# Substitutions in a nanobody designed against a FabZ family dehydratase

The target is a 3-hydroxyacyl-ACP dehydratase of the FabZ family, from Bdellovibrionota.

Target sequence: MLETILNNIPQREPFLFIENIVERSEDSITTSKKLTGEEDFFRGHFPGRPVFPGVLMCEAIFQTGALLMALKGQSAGNNKTAVVSRIQNAKFKNMAKPGDLLMITVDFVETLANASFMKGKITSNGKTVMSIEFAATLVENGDV

Starting nanobody, numbered sequentially along the chain: EVQLVESGGGLVQAGGSLRLSCVASGITGDIKIMAWYRQPPGNERDWVATISDQFKEYADSVKGRFTVSRDNAKNTLYLQMNSLEPEDTATYYCWDHDRDIWGQGTLVTVSS

Co-folded model of the target and the binder:
Amino acid sequence: MLETILNNIPQREPFLFIENIVERSEDSITTSKKLTGEEDFFRGHFPGRPVFPGVLMCEAIFQTGALLMALKGQSAGNNKTAVVSRIQNAKFKNMAKPGDLLMITVDFVETLANASFMKGKITSNGKTVMSIEFAATLVENGDV
Amino acid sequence: EVQLVESGGGLVQAGGSLRLSCVASGITGDIKIMAWYRQPPGNERDWVATISDQFKEYADSVKGRFTVSRDNAKNTLYLQMNSLEPEDTATYYCWDHDRDIWGQGTLVTVSS
Repeated sequence: MLETILNNIPQREPFLFIENIVERSEDSITTSKKLTGEEDFFRGHFPGRPVFPGVLMCEAIFQTGALLMALKGQSAGNNKTAVVSRIQNAKFKNMAKPGDLLMITVDFVETLANASFMKGKITSNGKTVMSIEFAATLVENGDV
Repeated sequence: EVQLVESGGGLVQAGGSLRLSCVASGITGDIKIMAWYRQPPGNERDWVATISDQFKEYADSVKGRFTVSRDNAKNTLYLQMNSLEPEDTATYYCWDHDRDIWGQGTLVTVSS
């Protein structure tokens, strides 16, 4: 599970925010992140009141989207990197905190002009934590 | 409509074991991701365990003591709870992730 993630996306600790593949299909993937409270960003966000930062929620979604792209087009993809090219309609509906299991789902929508358009959602405790629309492209590793 | 019904709750002594069941009825497609949550008296609902075909994960407070499993032929989710502690006292709920539906809950009381 983690080995598949590490083989298909370039991010590593301390900037890796997905831990397992929970479910996948041709056009959808769900990953997970267990929030323990020991993550270093909780020391600053916020002292005495730990809340998982919204921008890191976006990054977890983007890493999941990159994983979906790699698994869909993987027959050739050993020297390419997924880069986010568009972010739209980010909605933050509920907080996530230590003890939560985050379920990060990305659905492929379509490819237009060499970009993959996707929808992302994080759920926890039976509630939507956030949703977002975004696009990413595969670029040659030398172009990043 | 898919409905979830939990059962198997009750009163048990500390150190004891209990097995909860959650039967899904009205199935019109695959059940992929299921979870157990619990709400201790007077407290927020806490995550307990999640299962899919290739994935199981547990809250740290129950890891090693609780085992989540399911029988796809019966559309039934189970939670085997061993070495129960008074802190495990709660109403236990099952949840279908993709359909976003909850059962009505089953009460577990662990006496000291």

All structures here are computer models, and all effects on binding are predicted from them rather than measured.

## 1. I31L and D98H

After I31L in CDR1 and D98H in CDR3, the binder is predicted to gain affinity over the starting design. D98 has no lasting contact with the target, whereas H98 lies against the target's E23 and hydrogen-bonds to it. Histidine can donate a hydrogen bond to a carboxylate, which aspartate would tend to repel.

Binder position 31 stays off the target with either side chain, and the binder's H97 loses its hydrogen bond to target T123. The new contact suggests that H98 helps, although the pair is tested together. Both substitutions enter the working design.

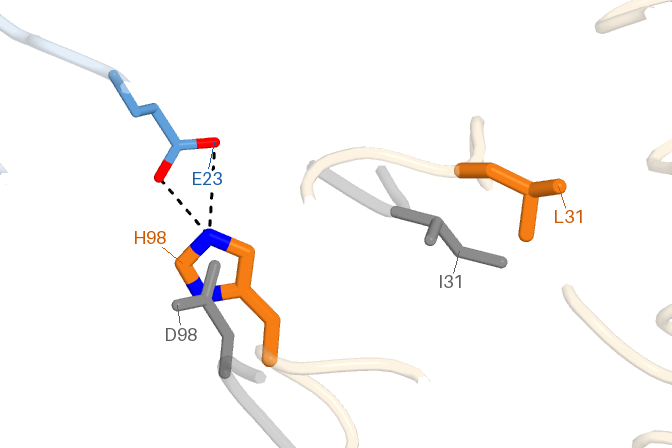
D98H and I31L are shown with target E23, with old side chains in gray, new ones in orange and the target's residues in blue. Dashes in these pictures mark polar contacts in a single prediction; the discussion ignores those that don't recur across predictions.

## 2. Q54F and E57D

With Q54F and E57D, both in CDR2, the predicted interaction with the target suffers. Q54 only grazes the target's M1, and F54 merely brushes its I21, V22 and E23. D57 keeps the salt bridge that E57 makes with target K34 but, being one methylene shorter, no longer rests against that lysine. The lost packing, a poorly seated ring or both could be responsible. Neither substitution is kept.

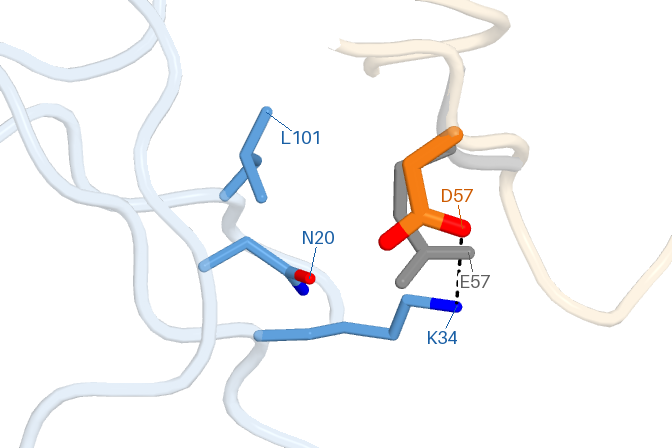
E57D is shown with target N20, K34 and L101.

## 3. S52V

S52V, in CDR2, likely makes the binder much looser than the working design. S52 hydrogen-bonds to the backbone of V22, in a target strand, and the variant cannot be placed on the target with confidence. Valine has no hydroxyl and branches close to the main chain, so it may both forfeit the bond and crowd the strand. Serine stays.

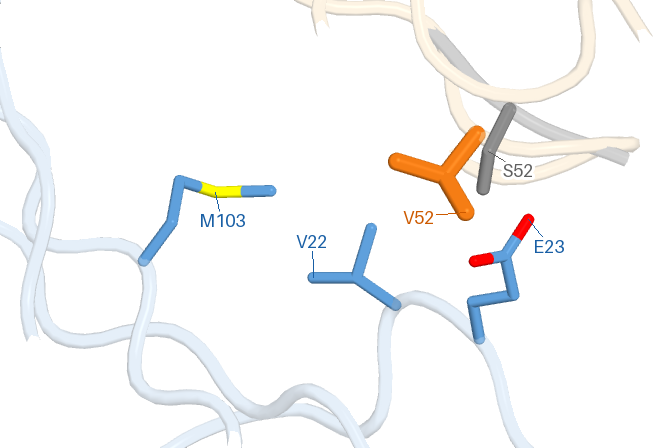
S52V, laid onto the earlier design's pose, is shown with target V22, E23 and M103.

## 4. E57Y

Against the target, the E57Y variant is predicted to perform far worse than the working design. The binder's E57 meets target K34 through both packing and a salt bridge. Tyrosine removes the negative charge and adds a bulky ring, and either change could be costly, but the modelled complex is too uncertain to tell which. Glutamate is retained.

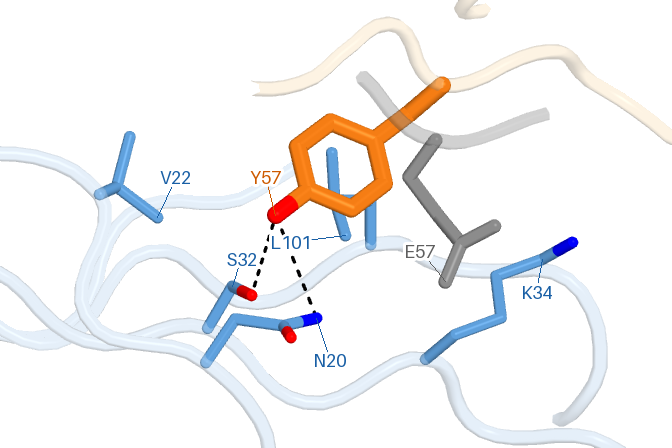
E57Y is shown with target N20, V22, S32, K34 and L101.

## 5. T50Q

Consider T50Q, in CDR2. Relative to the working design, the predicted affinity is sharply lowered. T50 sits against L101 on a target strand, while the glutamine variant has no dependable binding geometry. A longer side chain ending in a polar amide plausibly fits poorly against a leucine where compact threonine suffices. The substitution is dropped.

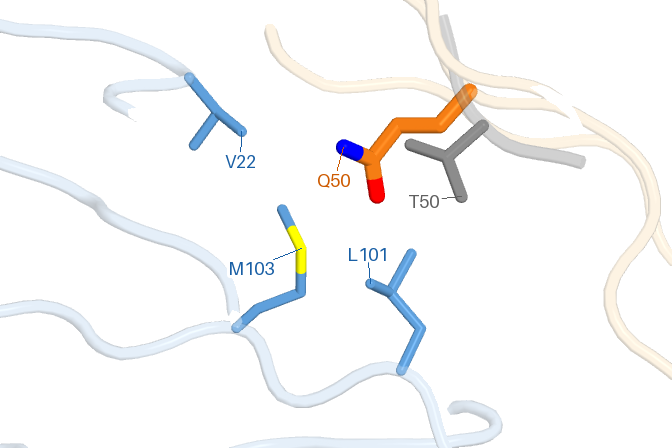
T50Q is shown with target V22, L101 and M103.

## 6. H98S

Taken alone, H98S may well make the binder hold the target less tightly than the working design does. Serine gives up both the hydrogen bond and the packing that H98 provides at target E23, probably because it is too short to reach. The binder's H97 regains its hydrogen bond to target T123, but this apparently does not compensate. Because L31 is unchanged, the comparison shows that the histidine has value of its own, and it stays.

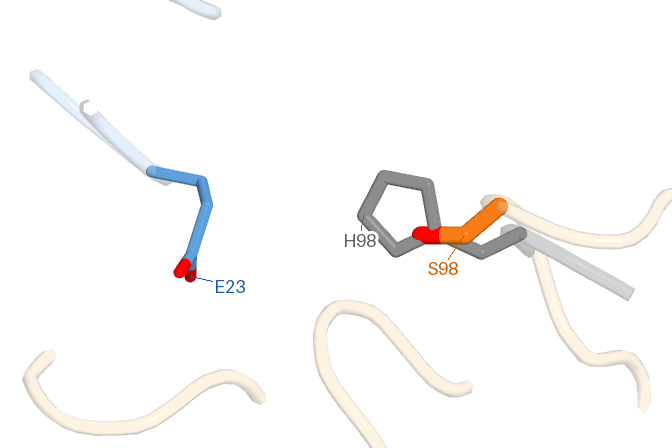
H98S is shown with target E23.

## 7. I33V and S52T

After I33V in CDR1 and S52T in CDR2, the binder is expected to lose much of the working design's affinity. I33 covers the target's V22, E23 and M103, and S52 bonds to the backbone of the same V22. The variant's position on the target is uncertain.

Both changes look conservative: valine removes one carbon, and threonine adds one while keeping the hydroxyl. A closely fitted patch might tolerate neither a gap nor an extra methyl group, but their effects cannot be separated here. Neither is carried forward.

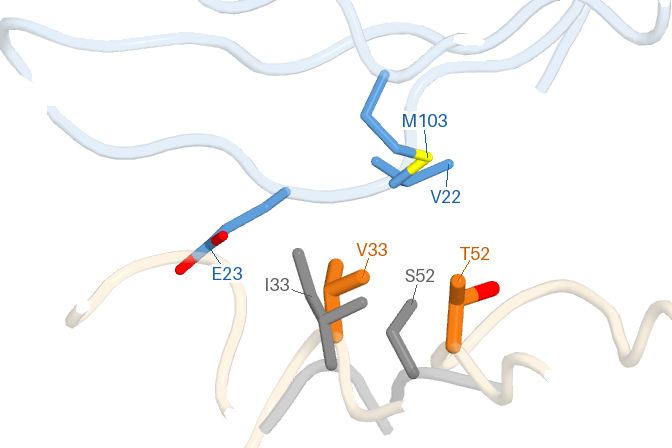
I33V and S52T are shown with target V22, E23 and M103.

## 8. T50I and S52M

When T50I and S52M are combined, the predicted interaction suffers badly, and no reliable arrangement of the complex emerges. Isoleucine might seem a natural partner for target L101, but it is larger than T50. Methionine is much longer than S52 and cannot reproduce its hydroxyl bond to the target's V22 backbone. That loss alone might account for the result, so the variant says little about isoleucine at position 50. Both are set aside.

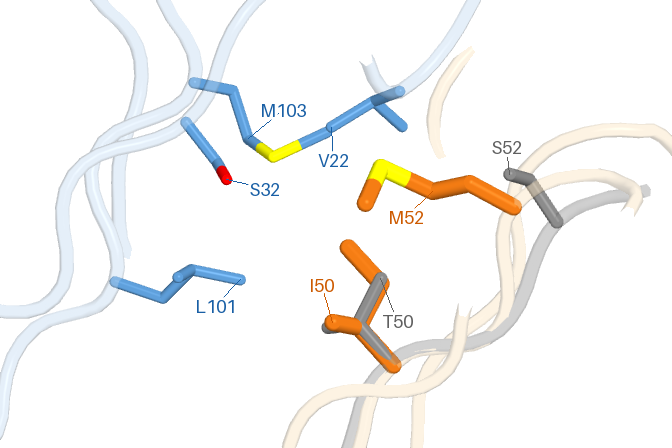
T50I and S52M, laid onto the earlier design's pose, are shown with target V22, S32, L101 and M103.

## 9. K32R and H97S

K32R in CDR1 and H97S in CDR3 together likely make the binder looser than the working design. The binder's K32 only skims target E23, whereas R32 lies against it and forms a salt bridge. Meanwhile, shrinking H97 to serine removes its contact with target M103. One reading is that the lost packing outweighs the new charge pair, though arginine is never tested alone. The working design is unchanged.

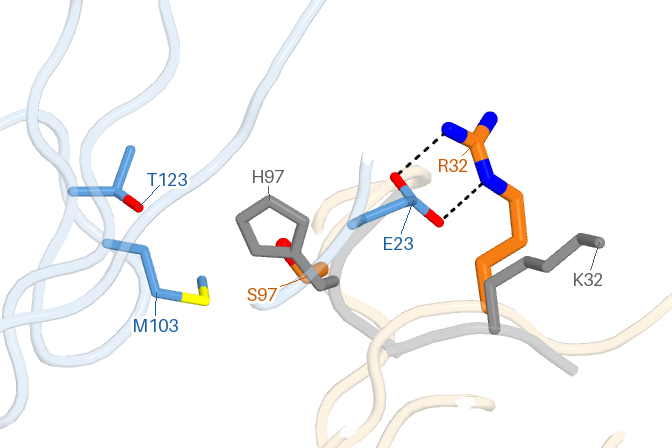
K32R and H97S are shown with target E23, M103 and T123.

## 10. H97F

Against the target, the H97F variant is predicted to perform better than the working design. H97 rests on target M103, and F97 keeps that contact while extending to target T123. A larger, nonpolar ring suits methionine's sulfur-containing side chain and can also cover the methyl group of a threonine. Since H97 in the working design no longer hydrogen-bonds to T123, its polarity probably costs little to give up. F97 joins the working design.

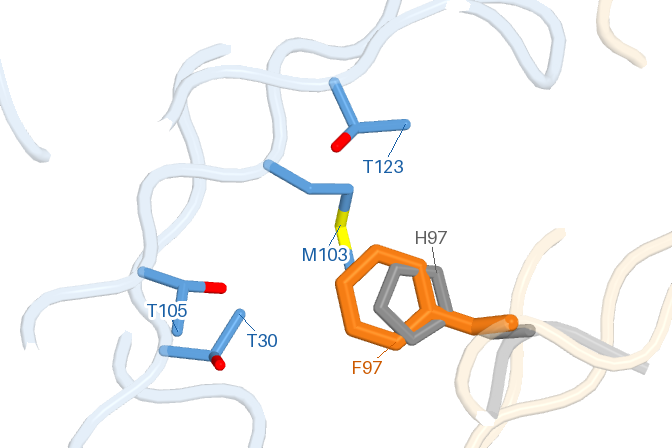
H97F is shown with target T30, M103, T105 and T123.

## 11. I33N

Consider I33N. The binder's predicted affinity falls far below that of the working design, and the model no longer settles on a trustworthy complex. I33 spans the target's V22, E23 and M103, a surface that includes nonpolar valine and methionine side chains. Asparagine would put an amide there, which likely sheds water without finding adequate hydrogen-bond partners. Isoleucine stays.

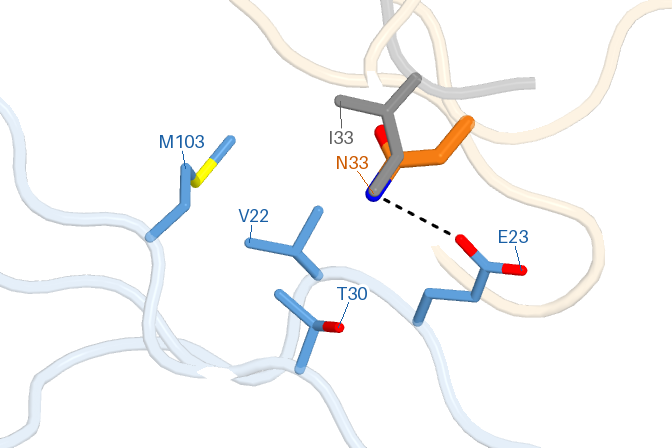
I33N is shown with target V22, E23, T30 and M103.

## 12. S52E

On its own, S52E may well leave the binder holding the target far less tightly than the working design does. S52 both nestles against target V22 and hydrogen-bonds to its backbone, while the variant's binding mode is unresolved. Glutamate is longer and would bring a negative charge near target E23. Every replacement tried at this position is larger than serine, so limited room is a plausible common cause. Serine is kept.

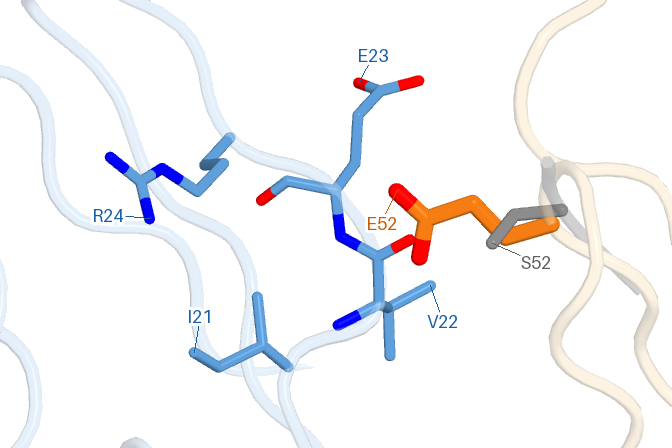
S52E, laid onto the earlier design's pose, is shown with target I21, V22, E23 and R24.

## 13. F97L

After F97L, the binder is predicted to show a large loss in affinity relative to the working design. Leucine still meets target M103 but loses the contact that F97 makes with target T123. Both side chains are hydrophobic, so the breadth and flatness of the ring seem to matter, although the lost contact does not obviously explain so large a drop. F97 remains.

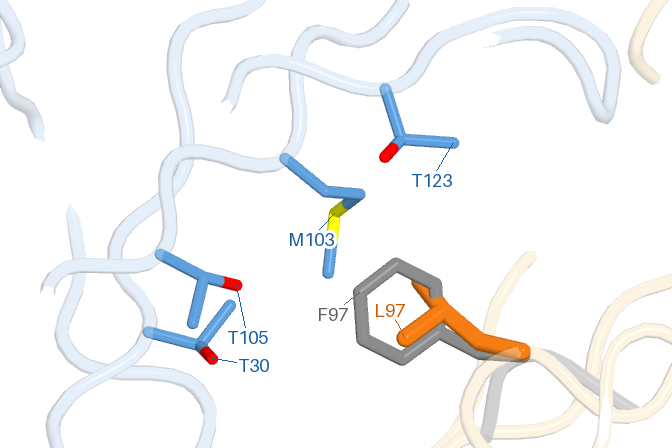
F97L is shown with target T30, M103, T105 and T123.

## 14. D30G and H98N

With D30G in CDR1 and H98N in CDR3, the modelled interaction with the target suffers. Binder position 30 has no persistent target contact before or after. N98 loses the hydrogen bond and packing that H98 makes with target E23, even though asparagine can also donate hydrogen bonds. This agrees with H98S and suggests that histidine's reach and shape matter, though glycine could also affect the CDR1 loop. Neither substitution is adopted.

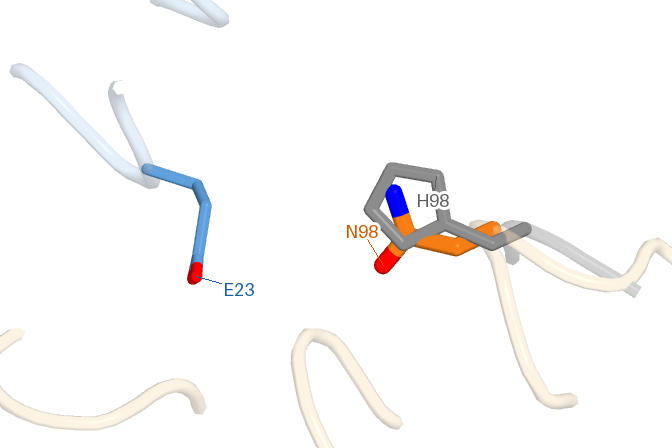
H98N is shown with target E23.

## 15. Q54I

Q54I likely makes the binder tighter than the working design. Where Q54 only grazes the target's M1, I54 settles against its M1, I21 and V22. A branched hydrocarbon side chain suits these nonpolar residues and probably buries more of their surface. Phenylalanine, tried alongside E57D, made only glancing contacts here, which suggests that shape matters as well as hydrophobicity. I54 enters the working design.

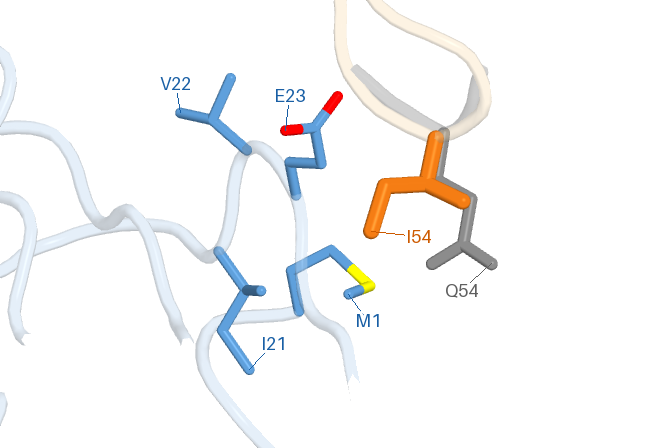
Q54I is shown with target M1, I21, V22 and E23.

## 16. D100T

Against the target, the D100T variant is predicted to perform about on par with the working design. D100, in CDR3, makes only a faint contact with G126 in a target loop, and T100 has no consistent contact at all. The binder's W95 also loses its packing against target T123, without an evident penalty. Position 100 appears peripheral, and aspartate stays.

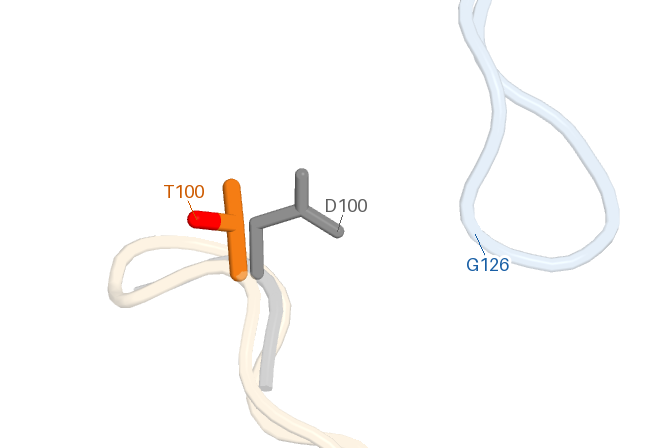
D100T is shown with target G126.

## The resulting design

The best design overall carries I31L, Q54I, H97F and D98H. It is predicted to bind far better than the starting nanobody, and its interface is modelled with confidence.

Final sequence: EVQLVESGGGLVQAGGSLRLSCVASGITGDLKIMAWYRQPPGNERDWVATISDIFKEYADSVKGRFTVSRDNAKNTLYLQMNSLEPEDTATYYCWDFHRDIWGQGTLVTVSS

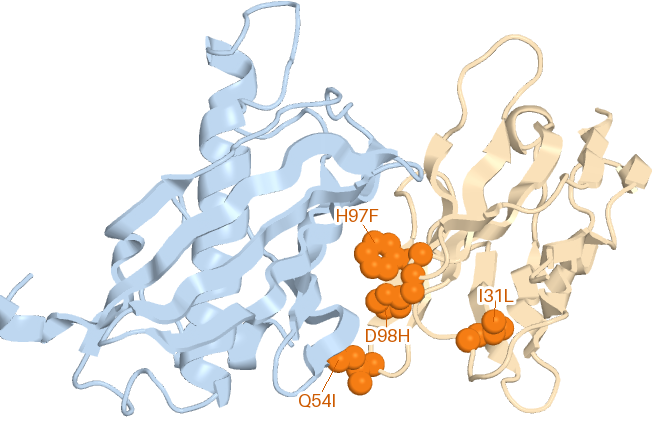
The whole final complex is shown with the target in pale blue, the binder in pale orange and the side chains that differ from the start as orange spheres.

## What the target asks of a binder

The predictions favor well-fitted nonpolar side chains over the target's strands. On the binder, that means isoleucine at 33 against target V22 and M103, isoleucine at 54 against target M1, I21 and V22, and phenylalanine at 97 across target M103 and T123. Where CDR2 approaches closely, they favor small side chains: serine at 52 for the target's V22 backbone and threonine at 50 beside target L101.

Among polar positions, they favor histidine at binder position 98 for target E23 and glutamate at 57 beside target K34. Other binder residues support the modelled interface but are never varied. W47 and F55 rest against target L101, D60 pairs with target K34, and Y37, W95 and W102 engage the target's N125–G126 loop.

The predictions argue against enlarging binder residue 52, placing an amide at 33 or 50, replacing the ring at 97 with a smaller side chain, shortening 98, or exchanging the charge at 57 for an aromatic ring.